# Reading the surface of alpha-acetolactate decarboxylase

A histidine, able both to form hydrogen bonds and to offer a flat ring for packing, sits on a strand of alpha-acetolactate decarboxylase from *Pediococcus*. It lay within the site covered by a helical minibinder of 79 residues. All structures here were computed, and effects on binding were inferred from them rather than measured.

Target sequence: MAKLFQHGTLAMLVDGLFGGTIDSNELLKHGDFGIGTAEGLNGELIVLNGVIYQALADGSVQKVNDEMLPFADVNWSKFENRVQVENANMQNVDQLLSKEAMFHNTFVAIKLTGTFDKVQTRVVEKQERPYPGLSETASQQKVFDAQTISGTVVGYYTPELFNGAGVAGMHLHFLDDKHQFGGHLLGFEATKAVLSWQILDGLDLELPTGDSEFMGHHPSSMEDVHQSISESEK

Starting binder: MSLFERTDRAIKGSNYEQLFQAPQELQGLMEFVAVAIARYGKDDPELRKELVKLFFQAQEMNSRANRAKFRALAREANQ

A model of the two together, with the target as the first chain:
């Protein structure tokens, strides 16, 4: 019975709990395939074949060894379902997965391999204060483009039922075969690619209960949401 | 045109392809907002309020986009 192992939650990010709470070597005892984020949200993590890679805002990629991580999702890869996709892009892969696997109620591990005609990624970088246009300013994150590149799309589908513990929908990262280009996937085109998926039977959610900062913290998101709703109603 | 406006129009049927890309863009916004909260929110309570609001708006929009996507895919599957 295959499970998604998740350390931490996205709500912890809103509360500023970016400190590493799981050791990278301990994480790899729970899976060989996955995604995550680095301390301080400066970088995107890709776990592939039991190795953790970090795509950084300067466009580089490095291995992670003996590091502490605040959030990660991993599973043991057993991709028994696969198809070849012609002229693959975000839209038609999503459509194909929706027909081949039931996305409504299950976690699904997603892997796409091949030579990509185009790949576009984003790596989160801190922005200066522009209060009135935060959503527009955030869309100006570090965006990277590659052409004619072989690599792997890595990630998960989170069902709507579990929105809150995770983010509903597909969360995908990319890593090239040379381990020199990667990040949060924005889009791609491939003339031919192999799509693999693995339905996961459950969620193993680990909270950092050994961390005193986590245990003593009052989650501000509920208080701030209530205040925000009240203010917008006025 | 903002990300929220593009996503809302895609949900209403004006840009089918954006509906498949919107979750990735909205997740990027949520990550940016979390970094901003961590770095600036302690010293600026008004900014923190706006950033928390923006985070949950992006999360809700992502859910709306995913639901609209599945409705569109279900209609195509029944043809």
């Amino acid at each position: 019975m295959a499970k998604l192992f998740q350390h931490g939650t996205l709500a912890m990010l809103v509360d500023g709990l970016f400190g590493g709470t799981i050791d990278s070597n301990e994480l790899l005892k729970h899976g060989d395939f996955g995604i995550g984020t680095a301390e301080g949200l400066n970088g995107e993590l890709i776990v592939l074949n039991g190795v953790i890679y970090q795509a950084l805002a300067d466009g580089s990629v490095q291995k992670v060894n003996d590091e502490m991580l605040p959030f990660a999702d991993v599973n043991w890869s057993k991709f028994e379902n696969r198809v070849q996709v012609e002229n693959a892009n975000m839209q038609n892969v999503d459509q194909l997965l929706s027909k081949e696997a039931m996305f409504h109620n299950t976690f699904v591990a997603i892997k796409l391999t091949g030579t990509f005609d185009k790949v576009q990624t984003r790596v989160v970088e801190k922005q200066e204060r522009p209060y009135p246009g935060l959503s527009e300013t955030a869309s100006q994150q570090k965006v990277f483009d590659a052409q004619t590149i072989s690599g792997t799309v890595v990630g998960y589908y989170t069902p709507e039922l579990f929105n809150g513990a995770g983010v509903a929908g597909m969360h995908l990262h990319f890593l090239d075969d040379k381990h020199q280009f990667g990040g949060h996937l924005l889009g791609f085109e491939a003339t031919k690619a192999v799509l693999s998926w693995q339905i996961l039977d459950g969620l193993d959610l680990e909270l950092p209960t050994g961390d005193s900062e986590f245990m003593g913290h009052h989650p501000s998101s509920m208080e701030d949401v209530h205040q925000s709703i009240s203010e917008s109603e006025k | 045109m903002s990300l929220f406006e593009r996503t809302d129009r895609a949900i209403k049927g004006s840009n089918y392809e954006q509906l498949f890309q919107a979750p990735q863009e909205l997740q990027g916004l949520m990550e940016f907002v979390a970094v901003a909260i961590a770095r600036y929110g302690k010293d600026d309570p008004e900014l923190r309020k706006e950033l928390v609001k923006l985070f949950f708006q992006a999360q809700e929009m992502n859910s709306r986009a995913n639901r609209a996507k599945f409705r569109a895919l279900a209609r195509e599957a029944n043809q």

That histidine, His184, met the binder's second helix, while the third helix ran past the target's Val14, Glu160 and Val225. Each candidate was built on and compared with the reference, the best design up to that point. Edited residues always belong to the binder, and the partners they touch belong to the target.

## Around Phe18, Ser220 and His184

Ala38→Gly removed a methyl group that rested on Phe18. The predicted strength of binding persisted, and the starting design remained the reference. Glycine only grazed the ring, so this small contact probably contributed little.

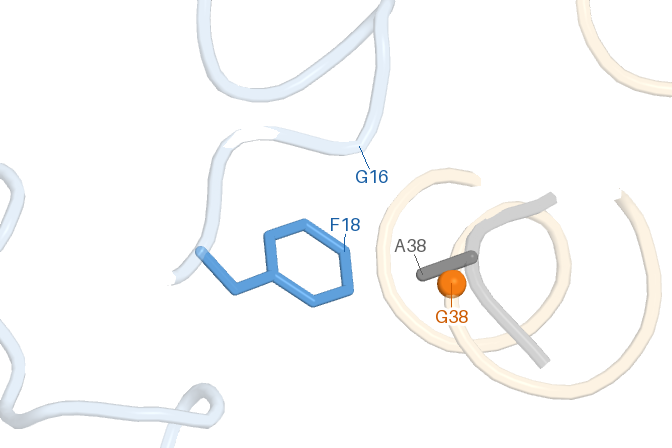
Ala38→Gly beside the target's Gly16 and Phe18, with the old side chain gray, the new one orange and target residues blue. Dashes in these pictures mark polar contacts in a single prediction; the discussion ignores those that don't recur across predictions.

Arg48→Gln replaced a hydrogen-bond partner of Ser220. Against the reference, predicted binding was a tie, and the edit was not kept. Glutamine just brushed Val14 and Asp15, suggesting that the serine bond was dispensable.

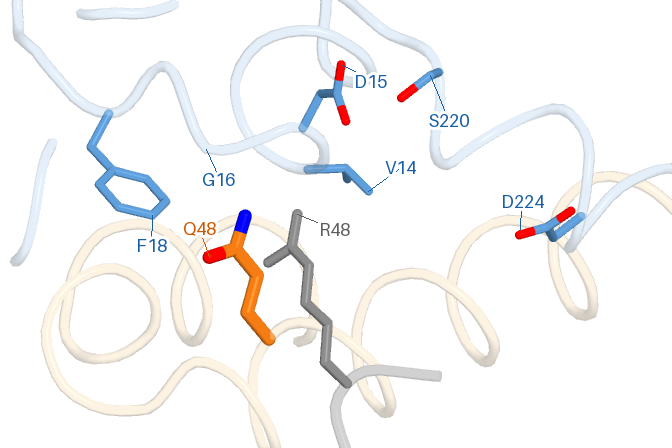
Arg48→Gln near the target's Val14, Asp15 and Ser220.

Tyr16→Trp, Gln27→Leu and Phe55→Leu came together. The tyrosine had touched Gln91 and bonded to Gln95, the glutamine had lain against Val167, His171 and His184, and the phenylalanine against Val14. The prediction was for reduced binding. No reliable pose emerged, so the cause could not be located.

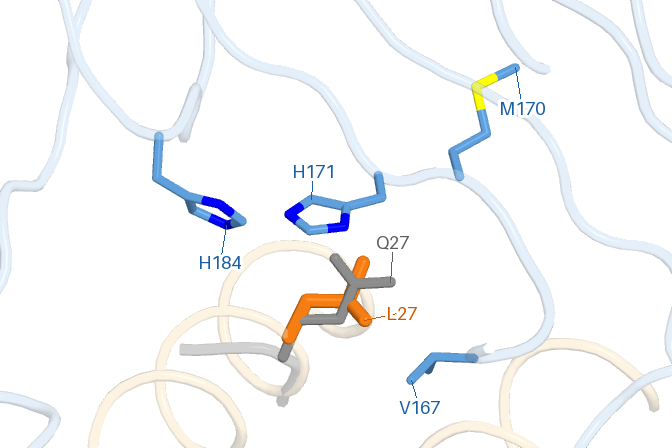
Gln27→Leu with the target's Val167, Met170, His171 and His184.

## The Arg122 region and the binder's N-terminus

The next candidate combined Phe32→Asp, Val35→Ile and Leu73→Phe. Phe32 had contacted Gln127, Ala138 and Gln141; Val35, Leu41 and Val124; and Leu73, Gln95. The predicted outcome was a gain of affinity, and this became the reference. Asp32 formed a salt bridge with Arg122 and a hydrogen bond with Gln127, Ile35 kept the valine's partners, and Phe73 reached Ser98. A carboxylate plausibly suited this polar patch better than a ring, though no edit was tested alone.

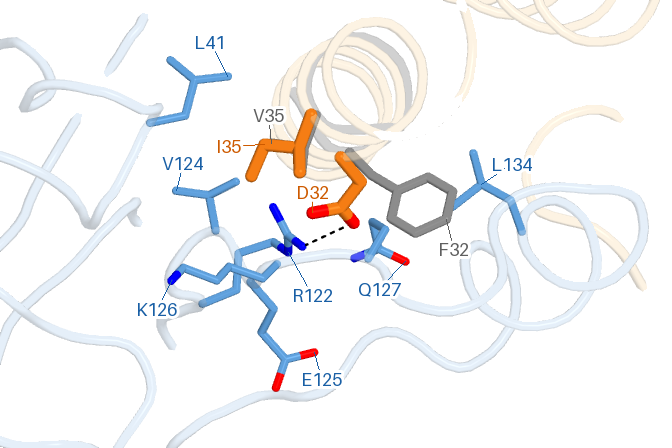
Phe32→Asp and Val35→Ile among the target's Leu41, Arg122, Val124 and Gln127.

Ser2→Gln altered a residue with no lasting target contact. Predicted binding weakened. Glutamine found no partner either, and although the binder's backbone lost bonds to Gln141 and Arg122, other contacts appeared, leaving no clear explanation.

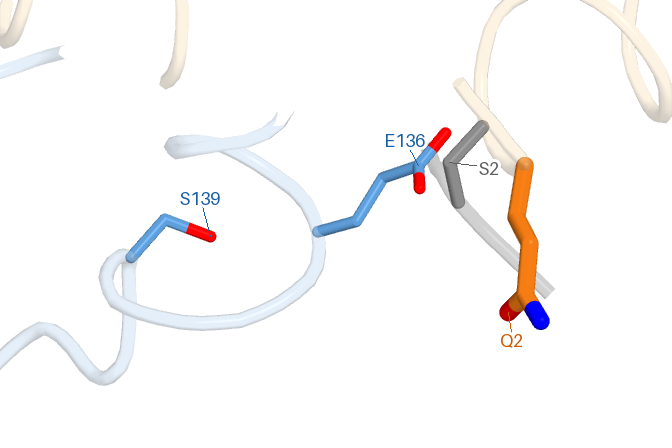
Ser2→Gln near the target's Glu136 and Ser139.

## Along the Val225 helix and the Ala168 loop

Met1→Asn, Ala36→Val and Phe56→Met changed a free terminal residue, a neighbor of Gln127, and a ring lying on Val14, Met222 and Val225. The reference held a large predicted advantage. The candidate could not be placed with confidence; losing the ring or crowding Gln127 were both possible causes.

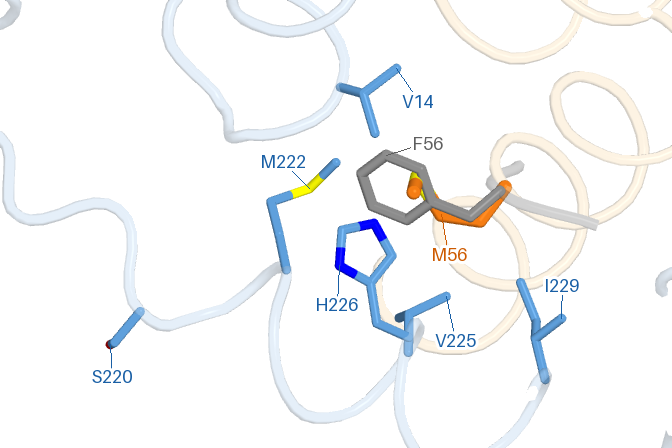
Phe56→Met beside the target's Val14, Met222 and Val225.

Leu29→Ile, Gln57→Tyr and Glu60→Ile followed. Only the leucine had a steady partner, Ala138. Together the edits were expected to reduce binding. Tyr57 and Ile60 both reached Ile229, but Ile29 lost contact, and the binder's Glu25 and Ser63 each gave up a hydrogen bond. The added hydrophobic packing apparently did not compensate.

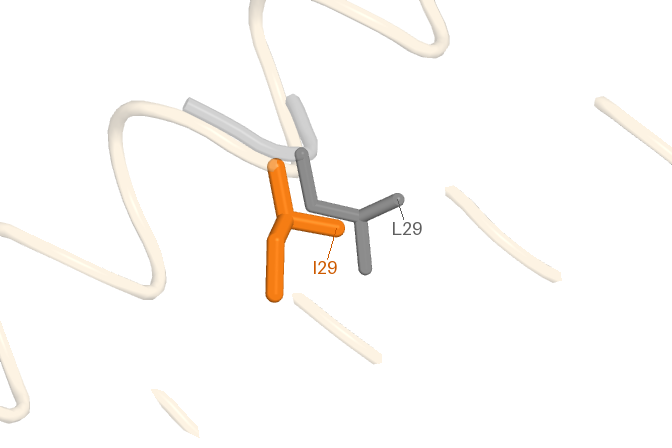
Leu29→Ile, with the old binder laid onto the new pose and no target residue close enough to draw.

Asp32→Leu, Ala38→Pro and Asn66→Phe replaced the partners of Arg122 and Gln127, of Phe18, and of the Ala168 backbone, respectively. A large loss of affinity was predicted, with no trustworthy pose. Any of the three could have been responsible, since two removed polar bonds and the other put proline into a helix.

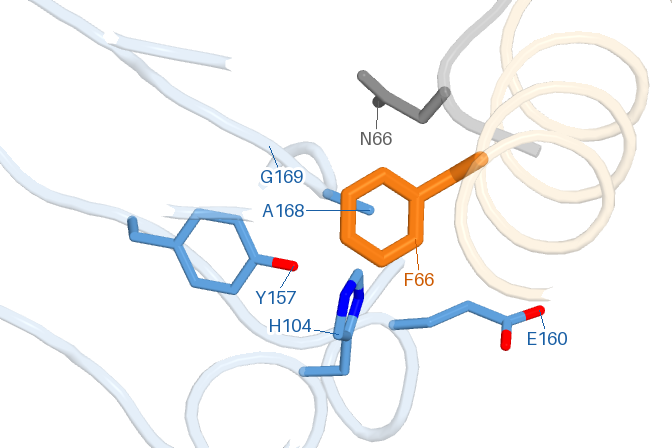
Asn66→Phe near the target's Tyr157, Ala168 and Gly169.

## From His184 to Asn163

Gln27→Trp, Ala34→Ile and Arg48→Asn were made together. In the reference, Gln27 bonded to the Met170 backbone while touching Val167, His171 and His184; Ala34 met Leu13; and Arg48 paired with Asp15. Modelled binding strength shrank. Trp27 added Leu10 as a partner and Ile34 added Val14 and Leu41, while Asn48 lost contact. The binder shifted, and its Gln24 let go of Met90, Met170 and His184, perhaps pushed away by the extra bulk.

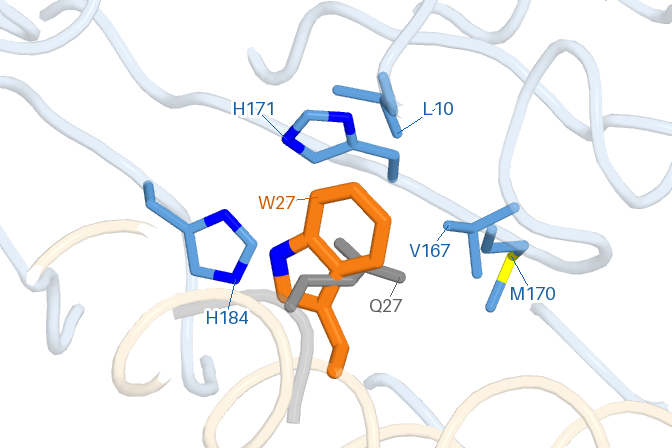
Gln27→Trp among the target's Leu10, Val167, Met170, His171 and His184.

Another candidate carried Glu31→Val, Val33→Trp and Gln59→Leu. Glu31 had touched Val124 and paired with Arg122, close to the like-charged Glu44. Val33 had no stable partner, and Gln59 skimmed Asn163 and Gly164. Predicted binding was level with the reference, which stayed in place. Val31 contacted Leu41 and Val124, Trp33 remained free, and Leu59 met Asn163 and Val167. New packing and relief of repulsion may have offset the lost salt bridge.

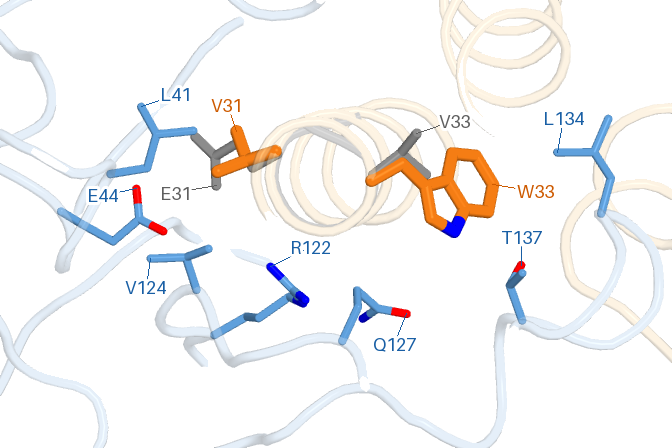
Glu31→Val and Val33→Trp near the target's Leu41, Glu44, Arg122 and Val124.

Gln59→Met changed only that glancing neighbor of Asn163 and Gly164. It was predicted to enhance binding and was carried forward. Methionine settled against Asn163, while the binder's Tyr16 regained Gln91 and its Gln24 recovered a hydrogen bond to His184. A flexible, nonpolar chain probably fitted this loop more closely than the amide had.

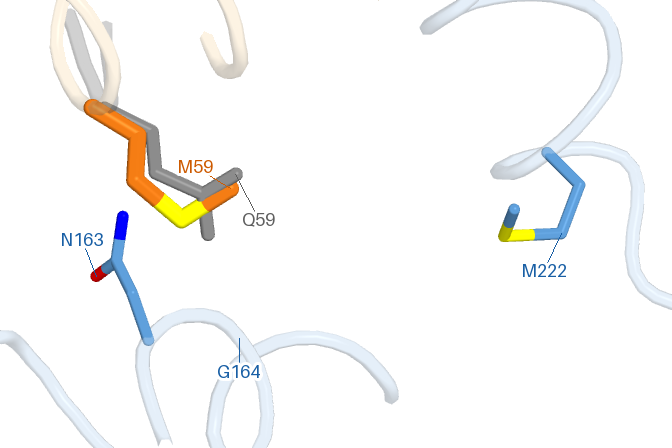
Gln59→Met beside the target's Asn163, Gly164 and Met222.

Gln27→Asn shortened by one methylene the side chain that bonded to Met170 and lay on Val167, His171 and His184. The predicted outcome was a steep loss of affinity. No dependable pose remained. With leucine and tryptophan also appearing in weaker candidates, the position seemed to need both glutamine's amide and its reach.

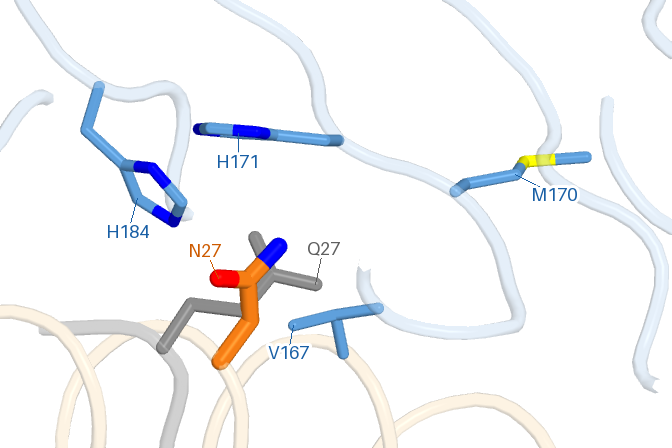
Gln27→Asn with the target's Val167, Met170, His171 and His184.

## Between Arg122, Glu160 and Ser228

Leu3→Ile, Gly28→Trp and Ser63→Leu altered a residue without steady contacts, a glycine just within reach of Arg122, Gln141 and His184, and a serine bonded to Glu160 and Asn163. Predicted binding strength fell. Ile3 met Ser135, Trp28 lay against Arg122, His184 and Leu186, and Leu63 packed where the serine had bonded. However, the binder moved and its Gln24 lost both hydrogen bonds to His184, possibly displaced by the indole.

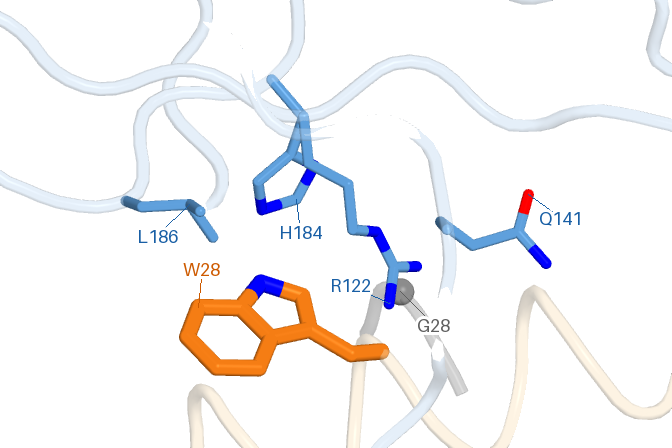
Gly28→Trp among the target's Arg122, Gln141, His184 and Leu186.

Phe56→Tyr, Ser63→Ala and Phe70→Leu came next. Phe56 had covered Val14, Ser221 and Val225, Ser63 bonded to Glu160 and Asn163, and Phe70 had no steady partner. The predicted advantage went to the candidate, which became the reference. Tyr56 kept both valines, Ala63 made only faint contact, and Leu70 found His104. The binder's Asn66 exchanged its Ala168 bond for one to Tyr157, and its Arg67 paired with Glu160. Smaller side chains may have let the helix seat better, though the credit could not be divided.

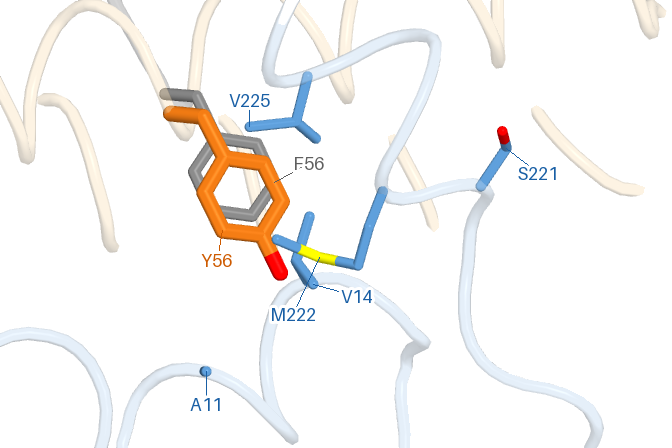
Phe56→Tyr beside the target's Val14, Ser221 and Val225.

Gln57→Ile replaced a residue that now bonded to Ser228 and touched Ser232. The edit was predicted to reduce binding sharply. Isoleucine packed on Ser228 and Ile229, but the pose shifted and the binder's distant Gln24 lost Met90, Met170 and His184. As with tyrosine earlier, reaching Ile229 did not pay, suggesting that this serine-lined edge preferred an amide.

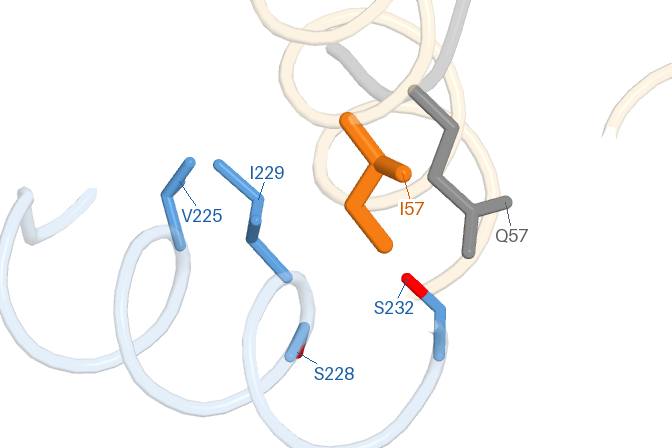
Gln57→Ile along the target's Val225, Ser228, Ile229 and Ser232.

Gln24→Ser, Glu31→Met and Ala38→Phe were combined. Gln24 had touched Met90 and Leu186 and bonded to Met170 and His184; Glu31 had met Arg122 and Val124; Ala38 had rested on Phe18. A large loss of affinity was predicted. Met31 contacted Val124 and Gln141, and Phe38 contacted Phe18 and Gln127, but Ser24 held nothing. The binder's Gln27 also lost Met170 and His184, and its Asp32 lost Arg122. Shortening Gln24 was a plausible cause, though not an isolated one.

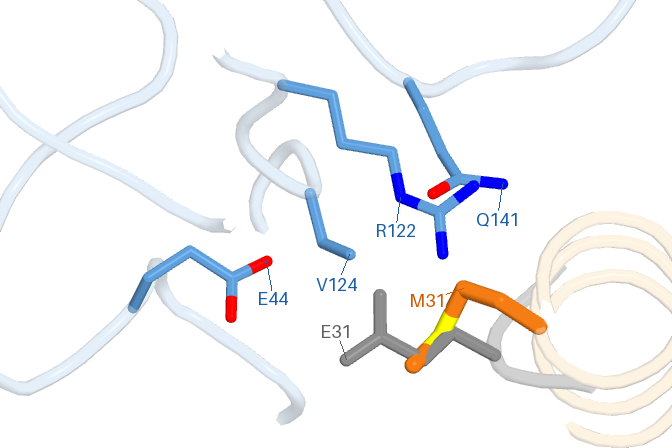
Glu31→Met near the target's Glu44, Arg122, Val124 and Gln141.

## What the site asks of a binder

The best design carried Phe32→Asp, Val35→Ile, Phe56→Tyr, Gln59→Met, Ser63→Ala, Phe70→Leu and Leu73→Phe. Its interface was modelled with confidence, and its predicted binding was far better than that of the start.

Final binder: MSLFERTDRAIKGSNYEQLFQAPQELQGLMEDVAIAIARYGKDDPELRKELVKLFYQAMEMNARANRAKLRAFAREANQ

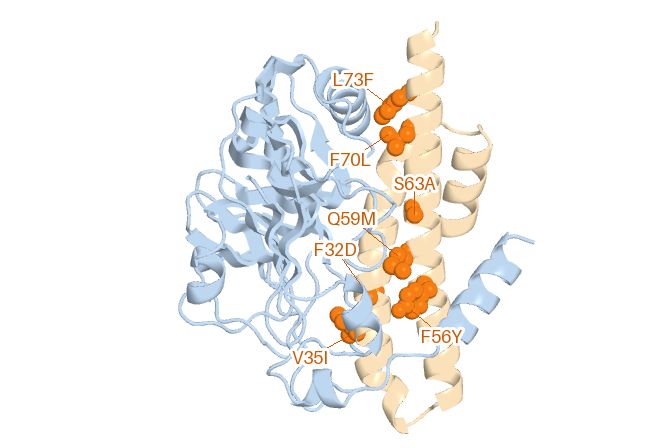
The final complex, with the target pale blue, the binder pale orange and the side chains that differ from the start as orange spheres.

The predictions favored glutamines at binder positions 24 and 27, bonded to the target's Met170 backbone beside His184, and another at 57, facing Ser228. Methionine suited position 59, against Asn163. On evidence from combined edits, they also favored aspartate at 32 for Arg122, a branched hydrophobe at 35 for Leu41 and Val124, and an aromatic ring at 56 over Val14 and Val225. Alanine at 63, asparagine at 66, leucine at 70 and phenylalanine at 73 completed the preferred third helix.

The predictions argued against shortening Gln27, making position 57 hydrophobic and, less directly, shortening Gln24 or adding bulk at 27, 28 or 38. Extra contacts were repeatedly a poor trade when they came with the loss of Gln24's hold on the target.